Designing a nanobody against a DUF385 domain-containing protein

The starting design is a nanobody that sits mainly against the beta strands of its target, a DUF385 domain-containing protein from Natrialbaceae. All structures and binding outcomes here are computed, not measured.

Starting nanobody: QVQLVESGGGSAQPGGSLRLSCAVSGSIFNILAMGWFRQAPGKQRELVARILSSGRYANYADSVKGRFTISRDNGWNTVYLQSNSLKPEDSAVYYCNVEKFSLYEDRIYDYWGQGTQVTVSS

Target: MSRVSSTMTRVARTVETRVVNPLVCWLLRSPFHWLASFALVLVTYRGQKSGRVYTIPIAYARADGVLVAVTPKAETIWWTNVREPTACTLHVRGNRRPAEGELIEDDAERAELLAAYAGQRRVLARLVGIDTARPTAENELAVVRFTLEDQ

Here is the predicted structure of the unmutated complex.
Amino acid sequence: MSRVSSTMTRVARTVETRVVNPLVCWLLRSPFHWLASFALVLVTYRGQKSGRVYTIPIAYARADGVLVAVTPKAETIWWTNVREPTACTLHVRGNRRPAEGELIEDDAERAELLAAYAGQRRVLARLVGIDTARPTAENELAVVRFTLEDQ
Amino acid sequence: QVQLVESGGGSAQPGGSLRLSCAVSGSIFNILAMGWFRQAPGKQRELVARILSSGRYANYADSVKGRFTISRDNGWNTVYLQSNSLKPEDSAVYYCNVEKFSLYEDRIYDYWGQGTQVTVSS
């Protein structure tokens, strides 16, 4: 059971990174971005260990002037680059904006952001376990806040 | 497009202090972050400290936390690195860095100064 699930997870991640992510990146950069930009953003950031610049598509929700992303800690790595506030660029709704990404560990703020995400992204929230999560299971999720800079 | 000039390097005794300065000229639009990197002989260039364009947050390498402080002036013309409690391991060429984002590409561009030598006696 777990061995098969782990293999399927690795295959799914490979397909996501080699096929789905490039197609979504192309779409979000094209004139047709409106098909996905209501729920997806491109995040461009510098990896803390590698020093390389990465661009990834992520699902987001809006909360009081910030953008929120939620991802499983065990199945993704990008969140490790925002353990401390980190400069990045968001390509959202056709515009590139400077931003700060930060992993949120404060329980009260985390709960508020999770609720906003779950209310706006019900299917994704179920897939990552928000609707079924107990407090311990929710600690397995990375909650990242992106604050846009007004420049 | 951006020119960076470091100053303030030199020699120090262990436990001493140096204040590095970086004068920034040219176009300062689209700055994402500013900072300091260092490179010792035979080693790779490594991050020392970075301050975000908002000025509200700074990142430090673990090896310098609590000893080094990065700051900037209000006009983004000068970035400082106050280097306290210096150790021989801190000896390196220190480079000023500016990171800019592009309005037209998903890229981050780096601009570098010429470097300034810091030597801490062993």

Residues are numbered sequentially along each chain, not by an antibody scheme. In the binder's CDR3, Glu99 and Asp110 form salt bridges with target Arg46, and Asp106 with target Arg29 and Arg96. Binder Phe101 rests on target Thr89 and Pro98, and binder Ile108 on target Thr44, Tyr45 and Val53. CDR2 meets target Glu84, Pro85, Glu100 and Glu149, while CDR1 contributes Leu32. All substitutions are in the binder, and each variant is built from and compared with the best design so far.

1. What verdict describes the predicted effect of p.Tyr57Phe/p.Asp110Lys on binding? Result: Decline, and a large one. No reliable pose emerges. Phenylalanine lacks the hydroxyl for bonding to target Glu84, and lysine may repel target Arg46, but this variant cannot separate the two effects.

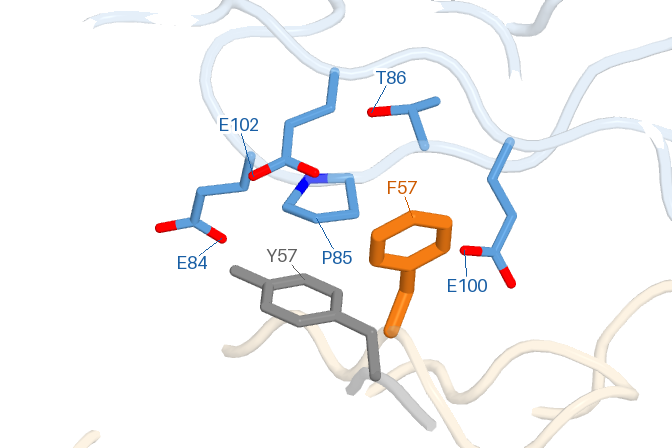
p.Tyr57Phe on the earlier pose, old side chain gray and new orange, with target Glu84, Pro85 and Glu100 in blue. Dashes in these pictures mark polar contacts in a single prediction; the discussion ignores those that don't recur across predictions.

2. Is predicted binding diminished in the p.Leu52Asp/p.Tyr57His variant? Result: Yes, diminished. Both original residues packed against target Pro85, and the variant's placement is uncertain. One possible cause is the new acid beside target Glu100.

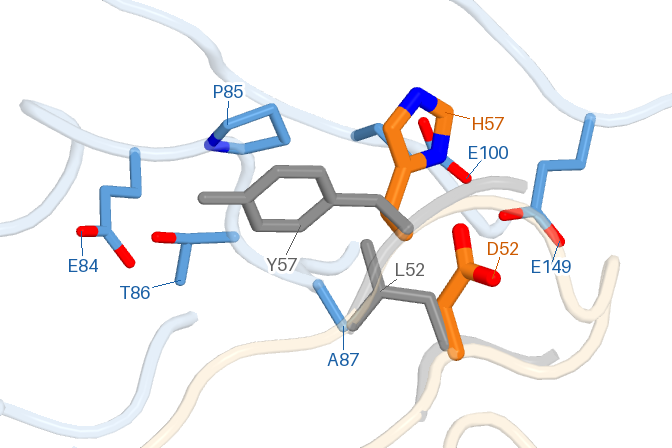
p.Leu52Asp/p.Tyr57His on the earlier pose, with target Glu84, Pro85 and Glu100.

3. Which direction does predicted binding move with p.Ser102Trp? Result: Sharply downward. Binder Ser102 only grazed target Arg96, so lost contacts explain little. The variant has no dependable pose; the bulky indole may disturb CDR3's shape.

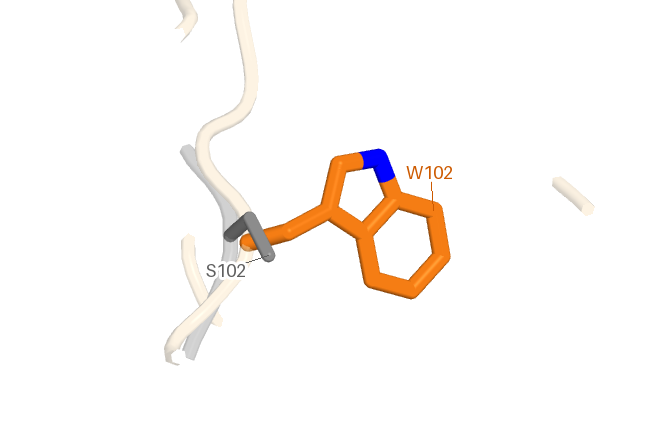
p.Ser102Trp, with no target residue close enough to draw.

4. If the binder carried p.Phe29Leu/p.Tyr57Phe, would its predicted binding get stronger? Result: Yes, and both substitutions are kept. Binder position 29 makes no lasting target contact before or after. Binder Phe57 still lies against target Pro85 but loses tyrosine's contacts with target Glu84. These changes do not explain the gain, and neither substitution can take sole credit.

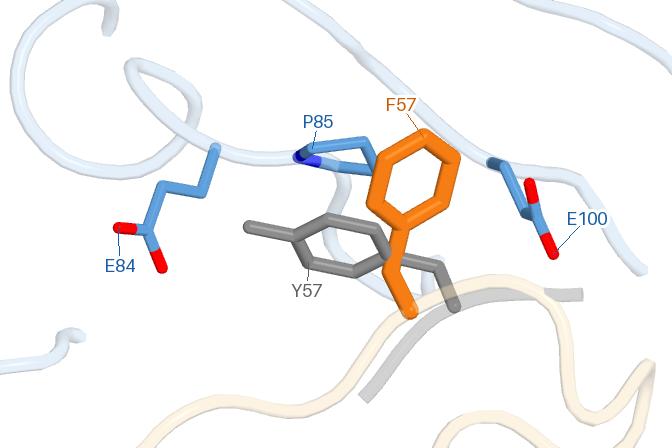
p.Tyr57Phe with target Glu84, Pro85 and Glu100.

5. What is the predicted binding consequence of p.Ile28Thr? Result: None. Neither side chain steadily engages the target from this CDR1 position. A like-charge approach between binder Arg56 and target Arg145 disappears without evident benefit, and isoleucine stays.

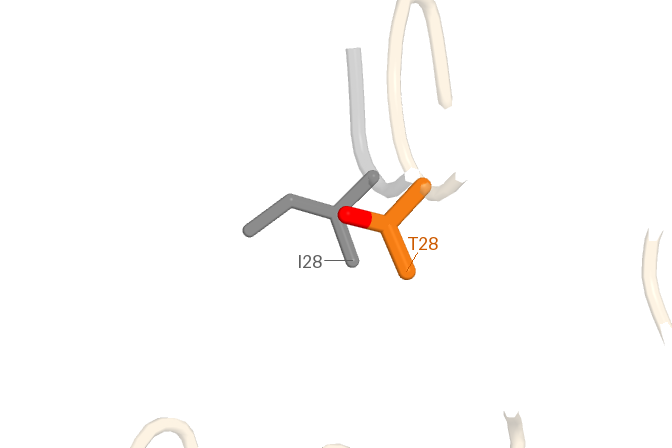
p.Ile28Thr, with no target residue within drawing range.

6. Is modelled binding diminished in the p.Phe101Trp variant? Result: No, it is about the same. Tryptophan preserves the packing against target Thr89 and Pro98 and also reaches target Arg96. Binder Leu32 gains contact with target Thr89, and binder Asp106 a backbone hydrogen bond to target Thr55. A larger ring apparently fits without helping, so phenylalanine remains.

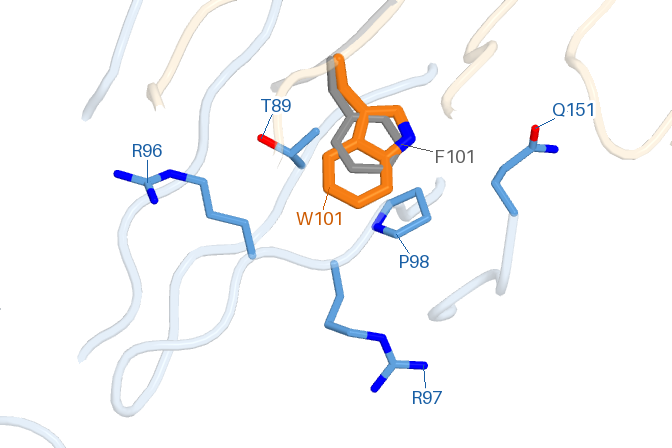
p.Phe101Trp with target Thr89, Arg96 and Pro98.

7. Which way does computed binding move with p.Phe101Arg? Result: Far downward. The binder can no longer be placed reliably. Since both aromatic residues are tolerated, the surface at target Thr89 and Pro98 probably prefers a ring to a flexible cation, especially with target Arg96 nearby.

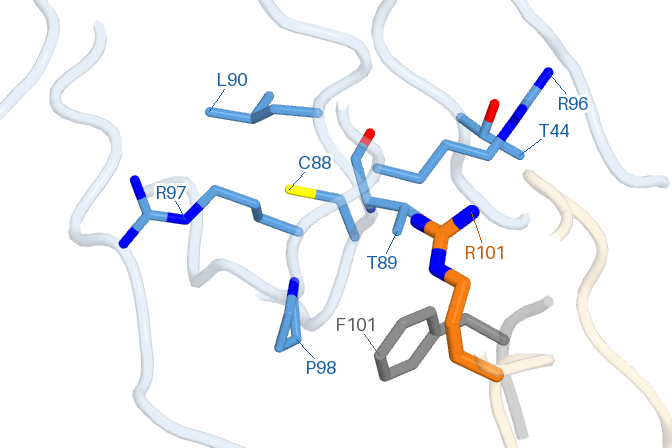
p.Phe101Arg on the earlier pose, with target Thr89, Arg96 and Pro98.

8. If the binder carried p.Phe57Pro, would binding be expected to strengthen? Result: Yes, it would, and proline is carried forward. Binder position 57 gives up target Pro85 and has no steady contact left. Instead, binder Arg56 packs against that residue, and binder Asn59 gains a backbone hydrogen bond to target Glu84. Proline's restricted backbone may position its neighbors better.

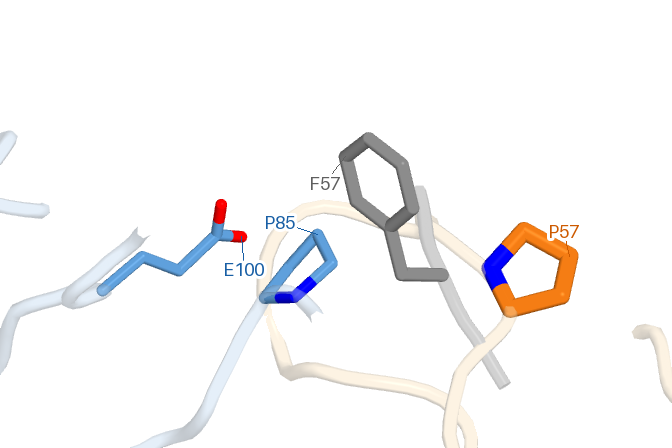
p.Phe57Pro with target Pro85 and Glu100.

9. What word sums up the predicted effect of p.Asp106Ser on binding? Result: Decline. Serine still touches target Thr55, but trades salt bridges with target Arg29 and Arg96 for a hydrogen bond to the latter. Binder Glu105 also loses its backbone bond to target Arg96. A neutral hydroxyl seems a poor replacement for a charge between arginines.

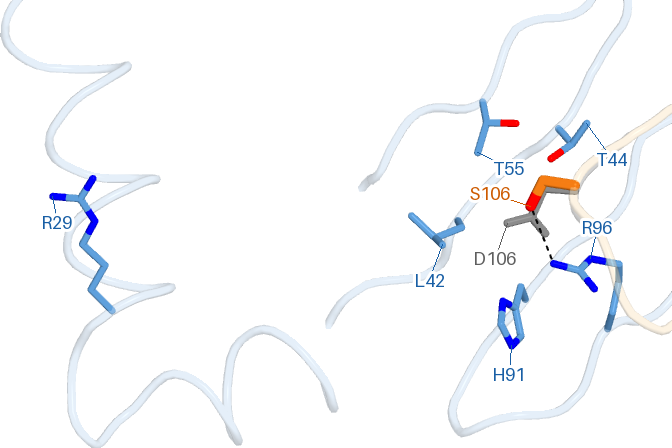
p.Asp106Ser with target Arg29, Thr55 and Arg96.

10. Is predicted binding diminished with p.Leu52Tyr/p.Glu99Gln? Result: Yes, greatly. No trustworthy pose is found. Tyrosine may crowd leucine's place against target Pro85, Thr86 and Glu100, while glutamine lacks the charge that paired with target Arg46. Either or both could be responsible.

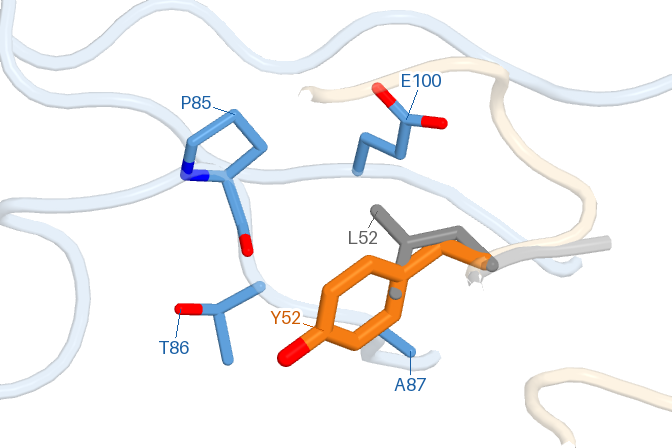
p.Leu52Tyr on the earlier pose, with target Pro85, Thr86 and Glu100.

11. Which direction does modelled binding take with p.Asp106Glu? Result: Downward. Glutamate keeps the salt bridge to target Arg29 and hydrogen-bonds to target Thr55, but target Arg96 loses both its bridge and its backbone bond with binder Glu105. Charge alone appears insufficient: aspartate's shorter reach probably lets it serve both arginines.

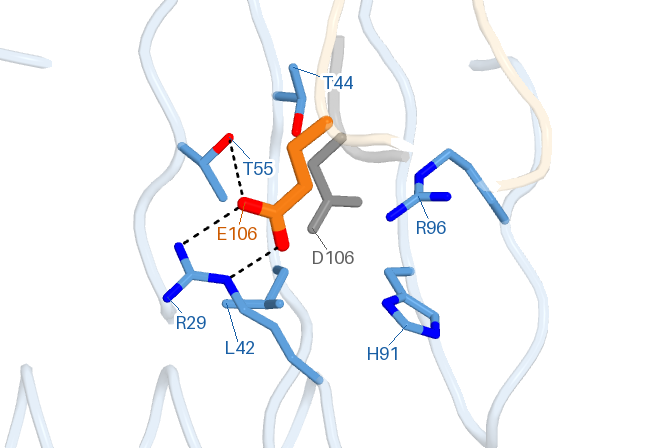
p.Asp106Glu with target Arg29, Thr55 and Arg96.

12. If the binder carried p.Arg56Thr, would predicted binding get stronger? Result: No, it would weaken instead. Arginine packed against target Pro85 and Glu100 and formed salt bridges with target Glu100 and Glu102. Threonine hardly reaches this patch, and binder Asn59 loses its bond to target Glu84. The long cation seems worth having despite nearby target Arg145.

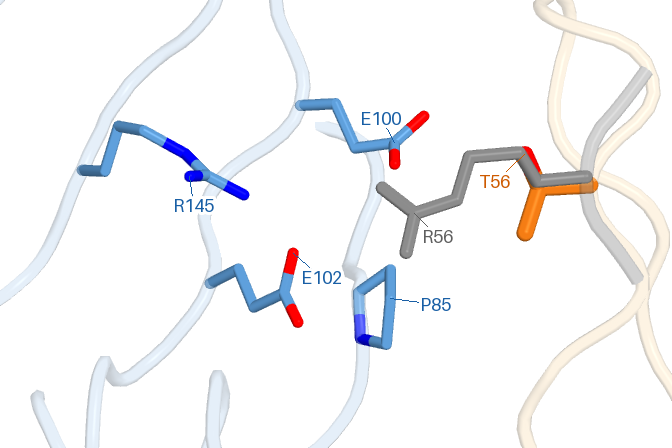
p.Arg56Thr with target Pro85, Glu100, Glu102 and Arg145.

13. What is the computed binding consequence of p.Ser102Phe/p.Asp110Phe? Result: Decline, a steep one. The pose is uncertain, and an acid that paired with target Arg46 is gone. Bulk at binder position 102 may also contribute, given the earlier tryptophan result.

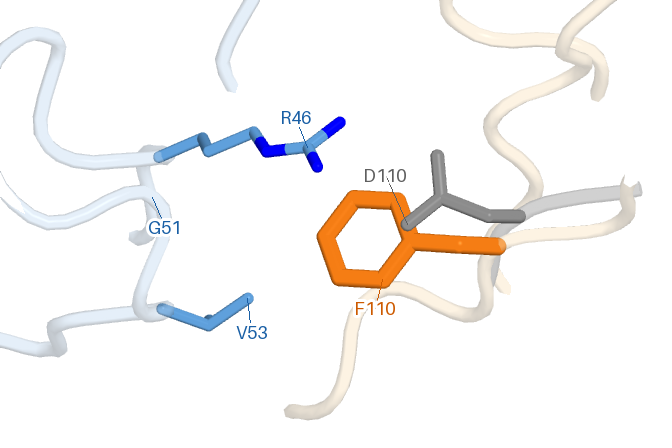
p.Asp110Phe with target Arg46, Gly51 and Val53.

14. Is expected binding diminished in the p.Asp106His/p.Ile108Phe variant? Result: Yes, severely. Histidine cannot replace the negative charge between target Arg29 and Arg96, and phenylalanine may fit poorly where isoleucine met target Thr44, Tyr45, Arg46 and Val53. Without a reliable pose, both explanations are tentative.

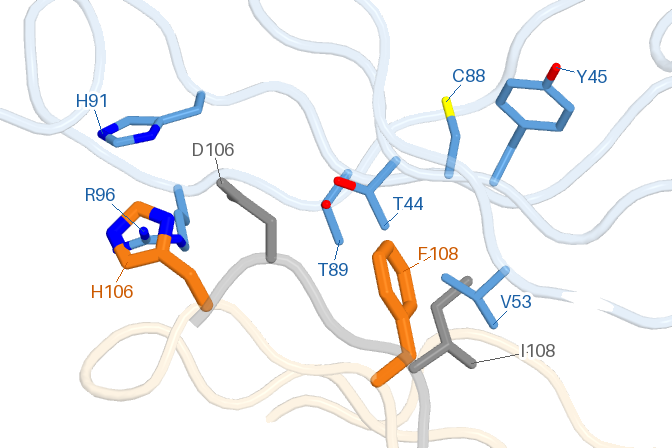
p.Asp106His/p.Ile108Phe on the earlier pose, with target Thr44, Val53 and Arg96.

15. Which direction does predicted binding move with p.Arg107Gly? Result: Upward, and glycine is retained. Arginine only brushed target Thr44, and glycine just skims target Thr44 and Val53, so contacts offer little explanation. Added backbone freedom, or less positive charge near the target's arginines, may help.

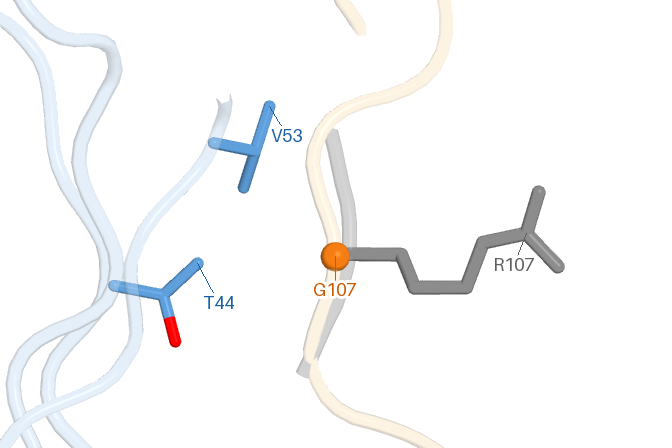
p.Arg107Gly with target Thr44 and Val53.

16. Would p.Ser54Asn make modelled binding stronger? Result: No, it would weaken. Asparagine keeps serine's hydrogen bond to target Glu100 and adds packing and a hydrogen bond with target Glu149. The contacts do not account for the decline, a reminder that more need not be better.

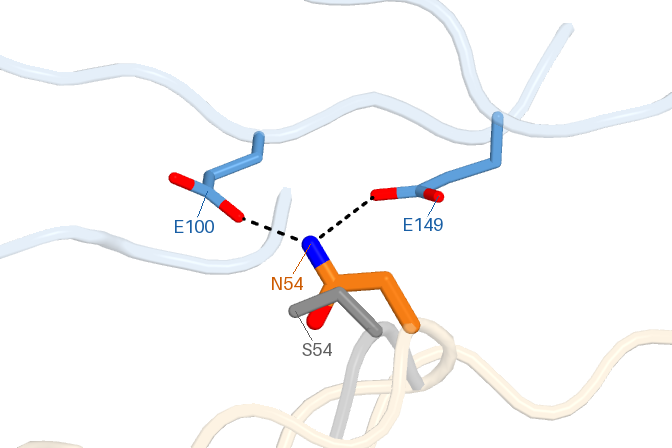
p.Ser54Asn with target Glu100 and Glu149.

17. What verdict describes the predicted effect of p.Glu99Ala/p.Ile108Arg on binding? Result: Decline, by a wide margin. No convincing pose remains. Alanine removes a charged partner of target Arg46, while arginine brings a like charge toward it in place of hydrophobic packing. Both plausibly hurt.

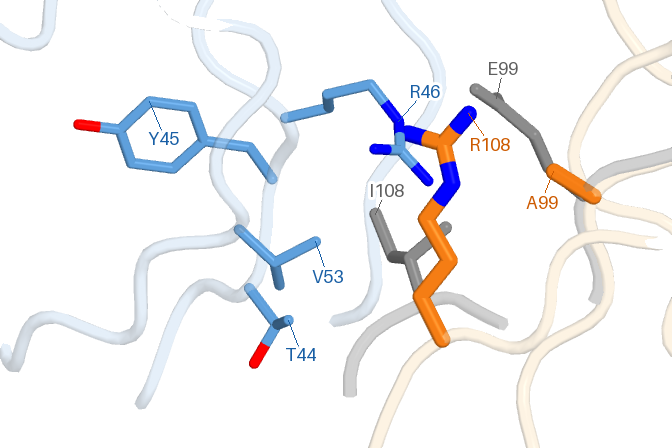
p.Glu99Ala/p.Ile108Arg on the earlier pose, with target Thr44, Tyr45, Arg46 and Val53.

18. Is computed binding diminished with p.Ser54Tyr/p.Ile108Tyr? Result: Yes, drastically. The variant cannot be placed with confidence. Large rings may crowd serine's site at target Glu100 or isoleucine's at target Tyr45 and Val53, though their separate effects are unknown.

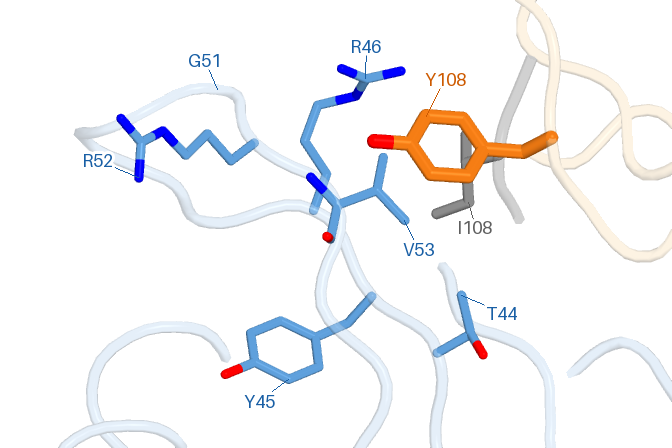
p.Ile108Tyr on the earlier pose, with target Thr44, Tyr45, Arg46 and Val53.

The best design overall is variant 15, carrying p.Phe29Leu/p.Tyr57Pro/p.Arg107Gly relative to the start. Its predicted binding is far better than the starting design's, and its interface is modelled with moderate confidence.

Final nanobody: QVQLVESGGGSAQPGGSLRLSCAVSGSILNILAMGWFRQAPGKQRELVARILSSGRPANYADSVKGRFTISRDNGWNTVYLQSNSLKPEDSAVYYCNVEKFSLYEDGIYDYWGQGTQVTVSS

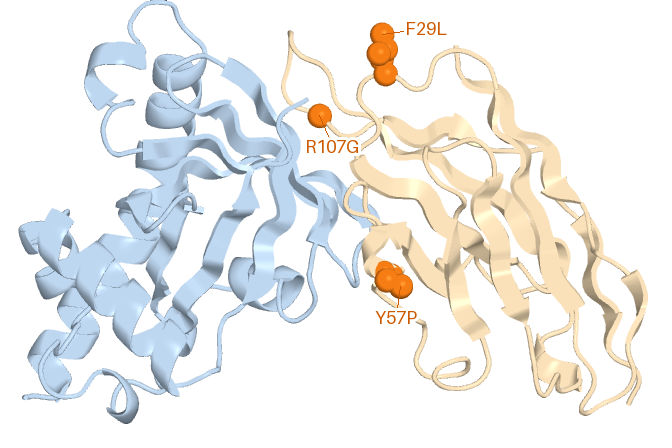
The final complex, target pale blue and binder pale orange, with side chains that differ from the start as orange spheres.

For this target, the predictions favor CDR3 acids facing its arginines: binder Glu99 and Asp110 at target Arg46, and specifically aspartate at binder position 106 between target Arg29 and Arg96. They favor an aromatic ring at binder position 101 and aliphatic packing from Leu52 and Ile108, although positions 52, 99, 108 and 110 were changed only in double substitutions. In CDR2, they prefer a small Ser54 and a long, positive Arg56 facing the target's glutamates. Binder Pro57 and Gly107 are favored despite little direct contact, perhaps through loop shape. The predictions argue against removing the bridging acids, putting arginine on the packing surfaces, or adding bulky rings at binder position 102 and, less certainly, 52, 54 and 108.